Mutations in a minibinder against sarcosine oxidase subunit gamma

The target, sarcosine oxidase subunit gamma from Hellea sp.: MPNLNKKTAINKYRKTFKNIEIYEGPPEEIISLSSSLNDVEAFKIKFKSIFGIYPPKPNEMKDFKDGQVLWSGQGQYFLFMNTDDQYLDTRIAKEFDGTAYSTLQSDAWATIIIEGSEIFKLLERTISLDLFNAEDYYASRTISFHVSVIVIKLNKNKVKIITPRTSSNSFLEALVQTATNVSLPCPKSGSIS

The starting binder, 63 residues long: MSKKERLEILQKIRHSLPKIQGEIARLYPATGSEEEKERLARLEQEVMNEIFRVDDEMARVVQ

Co-folded model of the target and the binder:
Amino acid sequence: MPNLNKKTAINKYRKTFKNIEIYEGPPEEIISLSSSLNDVEAFKIKFKSIFGIYPPKPNEMKDFKDGQVLWSGQGQYFLFMNTDDQYLDTRIAKEFDGTAYSTLQSDAWATIIIEGSEIFKLLERTISLDLFNAEDYYASRTISFHVSVIVIKLNKNKVKIITPRTSSNSFLEALVQTATNVSLPCPKSGSIS
Amino acid sequence: MSKKERLEILQKIRHSLPKIQGEIARLYPATGSEEEKERLARLEQEVMNEIFRVDDEMARVVQ
């Protein structure tokens, strides 16, 4: 279990509002994978040989045996893996030598989960993307609260947001304030000014 | 410069920037000064912006 006993980016934050829960995601290893765009087919073949699936299409996340992979840009991917392999970054780098660069970034990001039956009341005020109508496993880069984040719709009641670590507490604070505001009883017109 | 050569250079930059981001993120919790923490957060934002610019440039070169 990676980082179970270590200080996490947002200190295992968890708070519940009515039908919305906001909490830090479980520990996982994160690898940034940047493919060589000179030979896209060689990369795809290598990726399939290693993970048993082809890379995700634009704005898509896919499951594989040891985790998930999301598309974050043309030729750019993030791998999320739950493993205690202390040589993970070396192994992945060796496997992709010549077709992609890999960078271990587990410590560079924080993961926030937003879960519940009413999460889109919050999300429509925080994320400019149409997540309500998006398919499950839709993933996209976007800007929210002036922070560059990655948003993933896991299902109709669950969204994952990945923020840069140094911005994670400020992002969480803004998100929580917004959740507080949408959870308050709405007074009559004119009281918000 | 050929398309291939340009992509190779951009990809080397793209490999380096996430490493820098990671080091900034690793240094951040160990920093006691709020002023220095703010500087590190701004630096990480600049690195992130550059990652996005490099990604966009590589996509344009391929098209």
């Amino acid at each position: 279990m990676p980082n179970l006993n270590k200080k996490t980016a947002i200190n295992k934050y968890r708070k519940t509002f009515k039908n919305i829960e906001i909490y830090e995601g479980p520990p996982e290893e994160i690898i940034s994978l940047s493919s060589s765009l000179n030979d896209v087919e060689a990369f795809k073949i290598k990726f399939k040989s290693i993970f048993g699936i082809y890379p995700p299409k634009p704005n898509e996340m896919k499951d594989f045996k040891d985790g998930q992979v999301l598309w974050s840009g043309q030729g750019q991917y993030f791998l999320f893996m739950n493993t205690d392999d202390q040589y993970l970054d070396t192994r992945i780098a060796k496997e992709f030598d010549g077709t992609a660069y890999s960078t271990l970034q587990s410590d560079a990001w924080a993961t926030i989960i937003i879960e519940g039956s009413e999460i889109f009341k919050l999300l429509e005020r925080t994320i400019s993307l149409d997540l309500f109508n998006a398919e499950d496993y839709y993933a996209s880069r976007t800007i929210s609260f002036h922070v560059s984040v990655i948003v993933i719709k896991l299902n109709k009641n669950k969204v994952k947001i990945i923020t840069p670590r140094t911005s994670s507490n400020s992002f969480l604070e803004a998100l929580v304030q917004t959740a507080t505001n949408v959870s308050l009883p709405c007074p009559k017109s004119g009281s918000i000014s | 410069m050929s398309k291939k050569e340009r992509l190779e250079i951009l990809q080397k930059i793209r490999h380096s920037l996430p490493k820098i981001q990671g080091e900034i993120a690793r240094l951040y919790p160990a920093t006691g000064s709020e002023e220095e923490k703010e500087r590190l957060a701004r630096l990480e934002q600049e690195v992130m912006n550059e990652i996005f610019r490099v990604d966009d440039e590589m996509a344009r070169v391929v098209q």

The binder lays two helices across the target's strands and loops. Helix 1 runs from target L37 and N38, past Q76 and the strand carrying Y101 and T103, to the loop holding Q105 and A108. Helix 2 returns over target T166, P164, W109, S148 and R141. Every structure and binding effect described here is predicted by computation, not measured.

What follows from R14H, which replaces a helix 1 arginine that hydrogen bonds to target Q76? The predicted effect is strongly negative. Histidine still bonds to Q76, but binder Q11 and H15 lose contacts, suggesting that arginine's longer reach helps seat this stretch of helix.

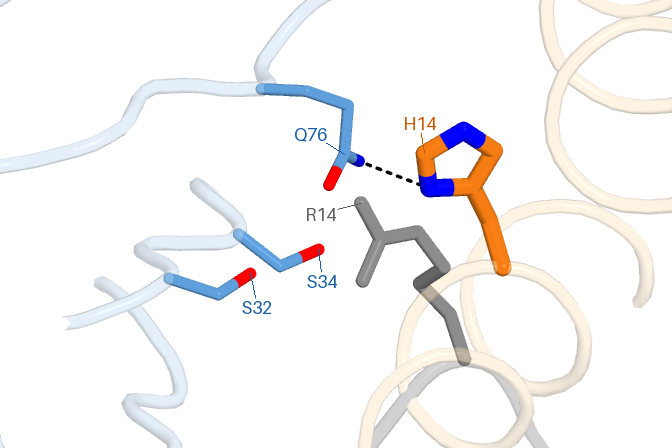
R14H beside target S32, S34 and Q76, with the old side chain gray, the new one orange and target residues blue. Only one of the repeated predictions is pictured each time, with dashes for its possible hydrogen bonds; only those that persist from model to model count as bonds in the text.

Binder Q21, in helix 1, hydrogen bonds to target Q105 and rests against A108. How does Q21V fare? It has a large negative predicted effect. Valine only grazes those residues, probably because it lacks both glutamine's length and its hydrogen-bonding amide.

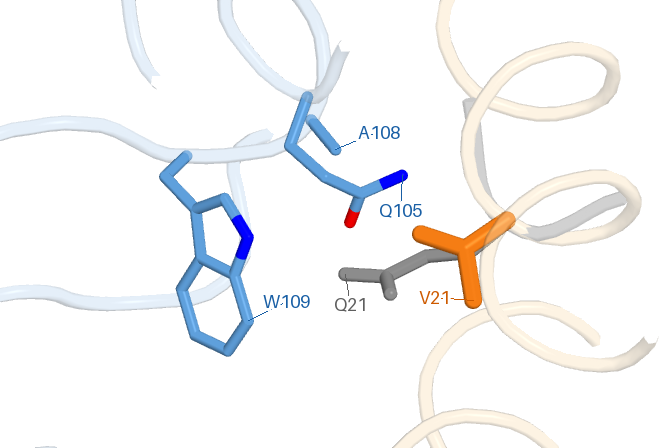
Q21V with target Q105, A108 and W109.

In helix 1, P18 lies against target T103 and Q105, while M58 in helix 2 skims target L37 and Q76. What do P18Y and M58I do together? The predicted effect is positive, and both mutations enter the best design so far. Y18 keeps the backbone hydrogen bond to target Q105 and now meets Q76 and F78, while binder R14 gains bonds to the backbone of target Q74 and G75. I58 stays peripheral. The aromatic ring plausibly fills the site better, though neither mutation is tested alone.

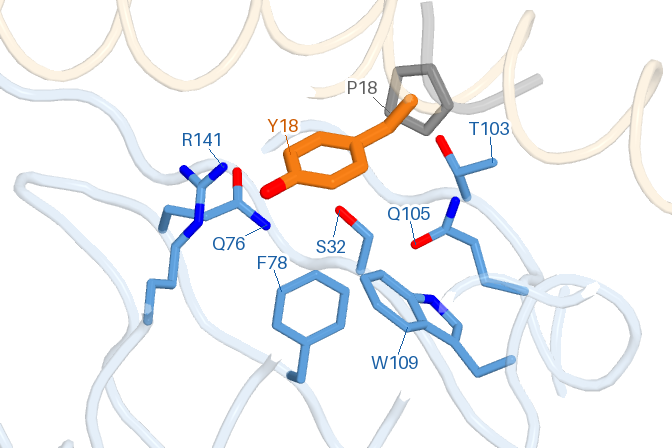
P18Y among target Q76, F78, T103 and Q105.

What about L7V with P29A, at opposite ends of helix 1, where L7 leans on target L37 and P29 brushes target R165? The predicted effect is neutral, and neither is kept. Valine still reaches L37, so a smaller hydrophobic side chain seems sufficient.

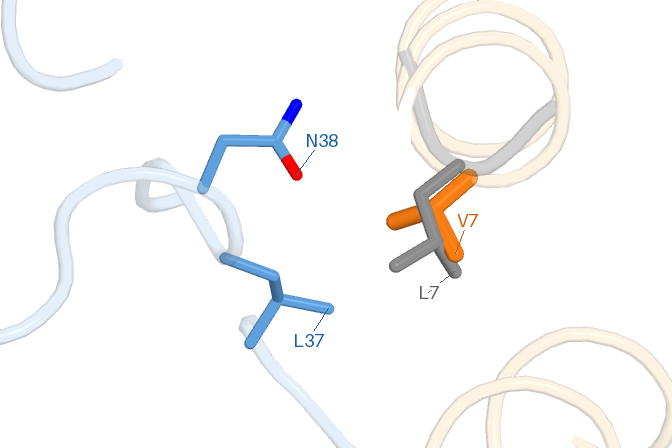
L7V near target L37 and N38.

Binder L7 touches target L37, and binder Q21 now bonds to target Q105 and the A108 backbone while resting on W109. How does a candidate with L7F and Q21H compare? The predicted effect is strongly negative. F7 still touches L37, and H21 lies against A108 and W109 without glutamine's hydrogen bonds. Their loss is a likely cause, given Q21V, but L7F may contribute.

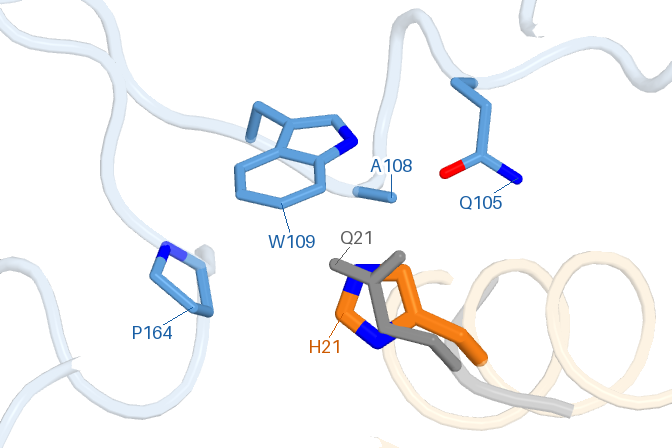
Q21H with target Q105, A108, W109 and P164.

Binder Y18 sits against target Q76, F78 and Q105, and Q45 in helix 2 bonds to the backbone of target H146. What comes of Y18M with Q45N? The pair has a negative predicted effect. Methionine contacts target F78, T103 and Q105 but leaves Q76, and binder R14 loses its bonds to the target backbone. The shorter N45 hardly reaches H146, so either mutation could be responsible.

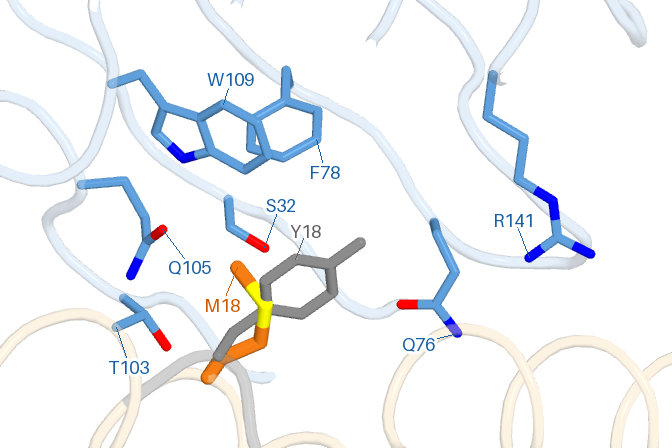
Y18M among target Q76, F78, T103 and Q105.

How does the design respond to E8I, at a helix 1 glutamate that only skirts target N38? The predicted effect is neutral, and E8 stays. Isoleucine makes just as little contact, as might be expected at the edge of an interface.

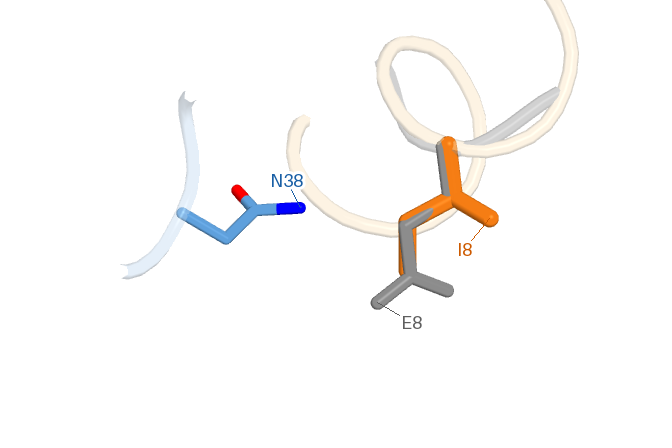
E8I beside target N38.

Binder R14 bonds to the backbone of target Q74 and G75 and lies along Q76. What does R14Q do? Its predicted effect is negative. Glutamine bonds to Q76 but gives up the backbone bonds, which probably need arginine's length and its guanidinium donors.

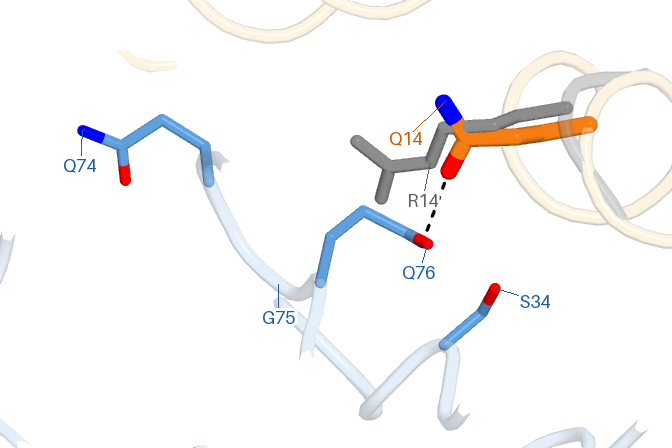
R14Q with target S34, Q74, G75 and Q76.

In helix 2, M48 nestles against target W109, S148 and P164. What is the result of M48S? Here the predicted effect is negative. Serine leaves W109 and scarcely meets the others, and it is likely too small and polar to cover this largely hydrophobic patch.

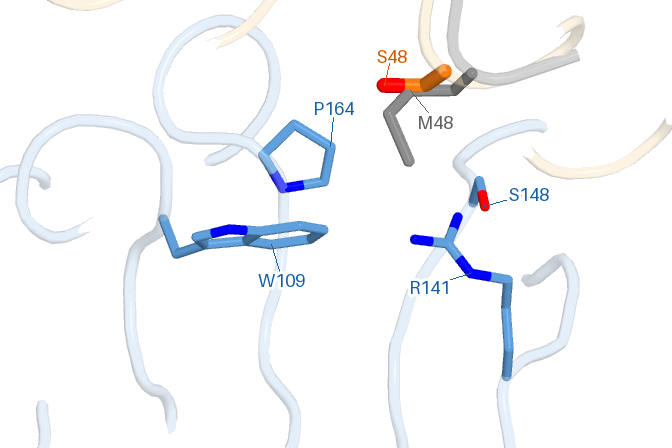
M48S facing target W109, R141, S148 and P164.

Further along helix 2, I51 has no lasting target contact, while F52 rests on target R141 and S148. How do I51A and F52L fare together? Their predicted effect is neutral, and neither is carried forward. Leucine keeps the R141 contact, which suggests that an aromatic ring is optional here.

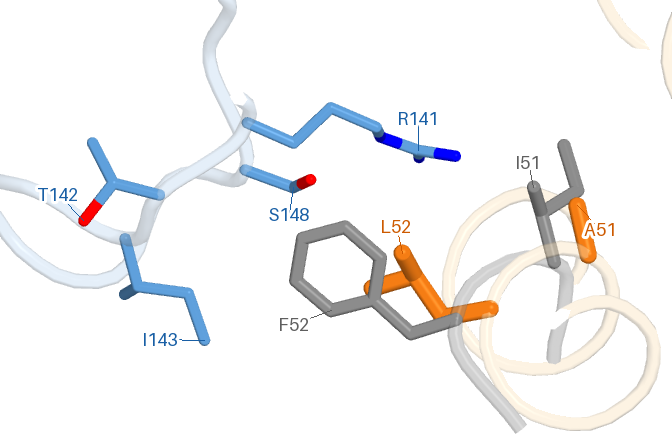
F52L and I51A near target R141, I143 and S148.

What if binder E8, with its faint contact to target N38, is shortened by E8D? The candidate is neutral in predicted effect and is set aside. Aspartate does hydrogen bond to N38, but a bond at the rim may offer little over bonding to water.

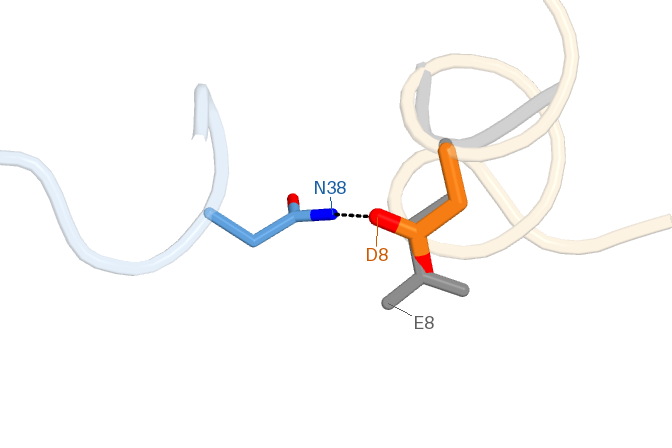
E8D beside target N38.

A41 in helix 2 just brushes target T166. What does A41L bring? The predicted effect is neutral, so alanine remains. Leucine settles against target T166 and S167, and binder R26 gains a salt bridge to target D107. Binder A25 and F52 lose some packing, however, and the changes may cancel.

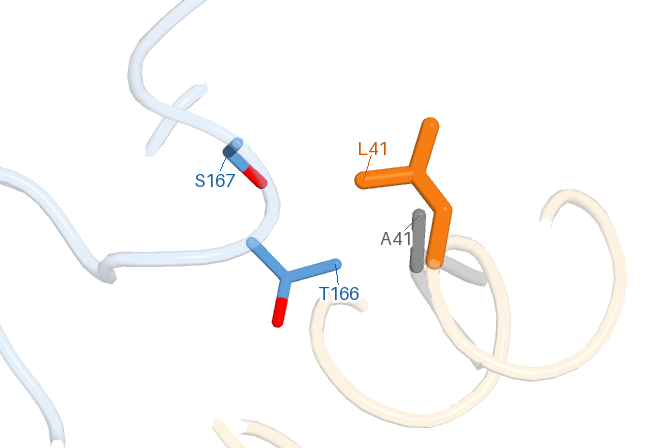
A41L with target T166 and S167.

A25 in helix 1 sits against target A108 and R165. What does A25L bring? The predicted effect is negative, and by a large margin. Leucine contacts target A108 and T166, while binder Q21 loses its bond to the A108 backbone and binder R14 and K19 lose packing. The added bulk probably props the helix away from a close fit.

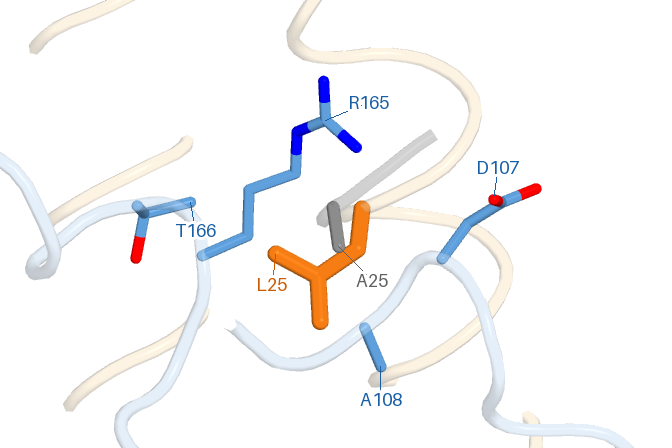
A25L among target D107, A108, R165 and T166.

Near the start of helix 1, K4 touches target N38 and bonds to it through the binder's backbone. How does K4A compare? Its predicted effect is neutral, and it is not adopted. The backbone bond survives, so the lysine side chain appears to add little.

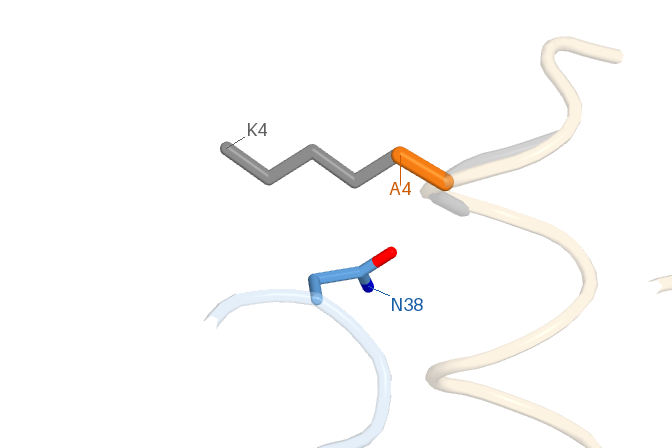
K4A beside target N38.

G22 in helix 1 makes only glancing contact with target Q105 and A108. What happens with G22S? The predicted effect is positive, and S22 joins Y18 and I58 in the best design so far. Serine hydrogen bonds to target Q105 and the L104 backbone. Its small hydroxyl group seems to reach these polar partners without crowding the helix.

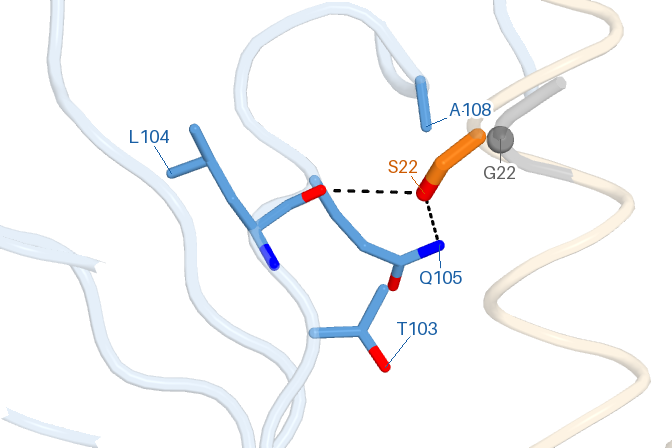
G22S with target T103, L104, Q105 and A108.

Binder R14 now bonds to target S34, Q76 and the backbone of Q74 and G75, while binder F52 covers target R141, I143 and S148. What do R14D and F52M do together? The predicted effect is negative. Aspartate hardly reaches Q76, and methionine retains only R141. Since a similar trimming at position 52 was tolerated earlier, losing arginine's bonds is the likelier cause, though this candidate cannot separate the two.

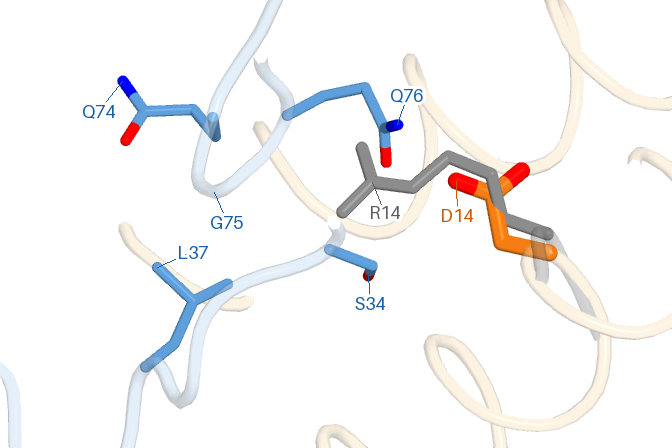
R14D near target S34, Q74, G75 and Q76.

In helix 2, E44 lies against target P164 and bonds to the side chain and backbone of T166, while binder I51 grazes target R141. How does E44F with I51E turn out? This pairing has a negative predicted effect. F44 touches target A108, P164 and T166 without the hydrogen bonds, E51 finds no stable partner, and binder Q21 loses its hold on A108. Packing may be a poor substitute for glutamate's bonds, although the new charge at position 51 could also matter.

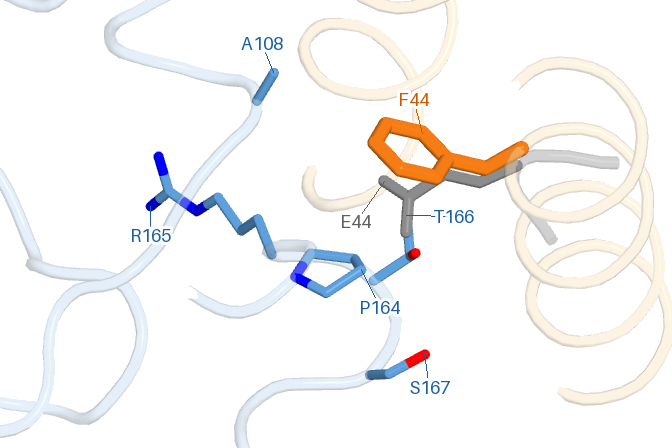
E44F among target A108, P164 and T166.

What results from R14L with I58M, when binder R14 bonds to target S34, Q74, G75 and Q76, and binder I58 leans on target L37? The predicted effect is negative. M58 keeps the L37 contact, whereas L14 merely rests on Q76. A nonpolar side chain cannot supply arginine's hydrogen bonds, a likely explanation that fits the other replacements at position 14, though a share for I58M cannot be excluded.

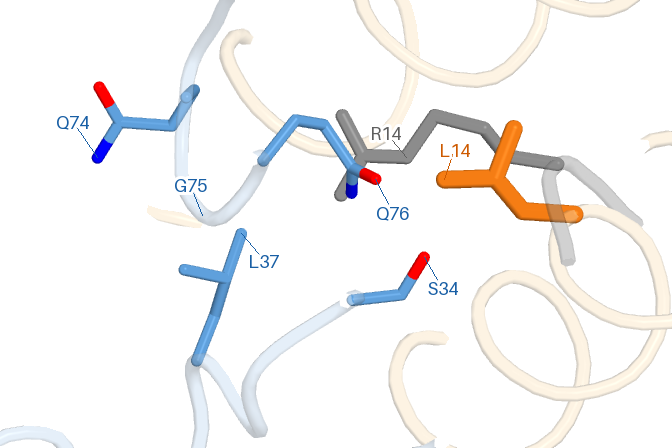
R14L near target S34, Q74, G75 and Q76.

The best design overall carries P18Y, G22S and M58I. Against the start their combined predicted effect is strongly positive, and the interface is modelled with confidence.

Its sequence: MSKKERLEILQKIRHSLYKIQSEIARLYPATGSEEEKERLARLEQEVMNEIFRVDDEIARVVQ

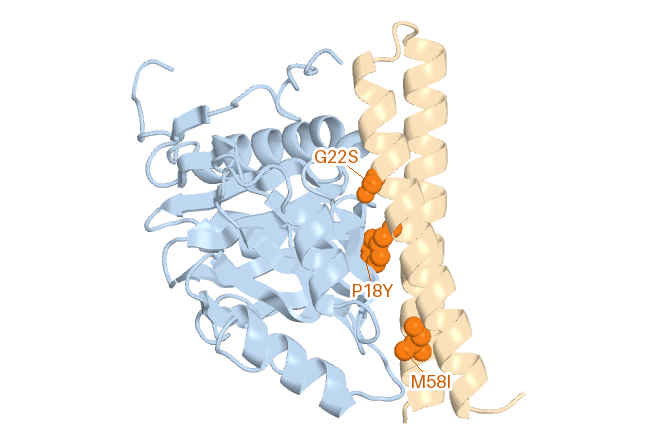
The final complex, with the target pale blue, the binder pale orange and the side chains changed by P18Y, G22S and M58I as orange spheres.

The predictions favor a binder anchored by the middle of helix 1. That means arginine at 14 to bond with target S34 and Q74 through Q76, glutamine at 21 for target Q105 and the A108 backbone, and serine at 22 for target L104 and Q105. Tyrosine at 18 appears to suit the surface around target Q76 and F78, though that evidence comes from paired mutations, and position 25 does better with small alanine than with leucine. On helix 2, the predictions favor a sizeable hydrophobic residue such as methionine at 48 against target W109 and P164 and, less certainly, glutamate at 44 bonding to target T166.

Binder positions 4, 7, 8, 29, 41, 51 and 52 each accept at least one replacement with little predicted change, so an extra contact there need not help. The changes to avoid are shortening R14, removing the amide of Q21, crowding position 25 and shrinking M48 to a small polar residue.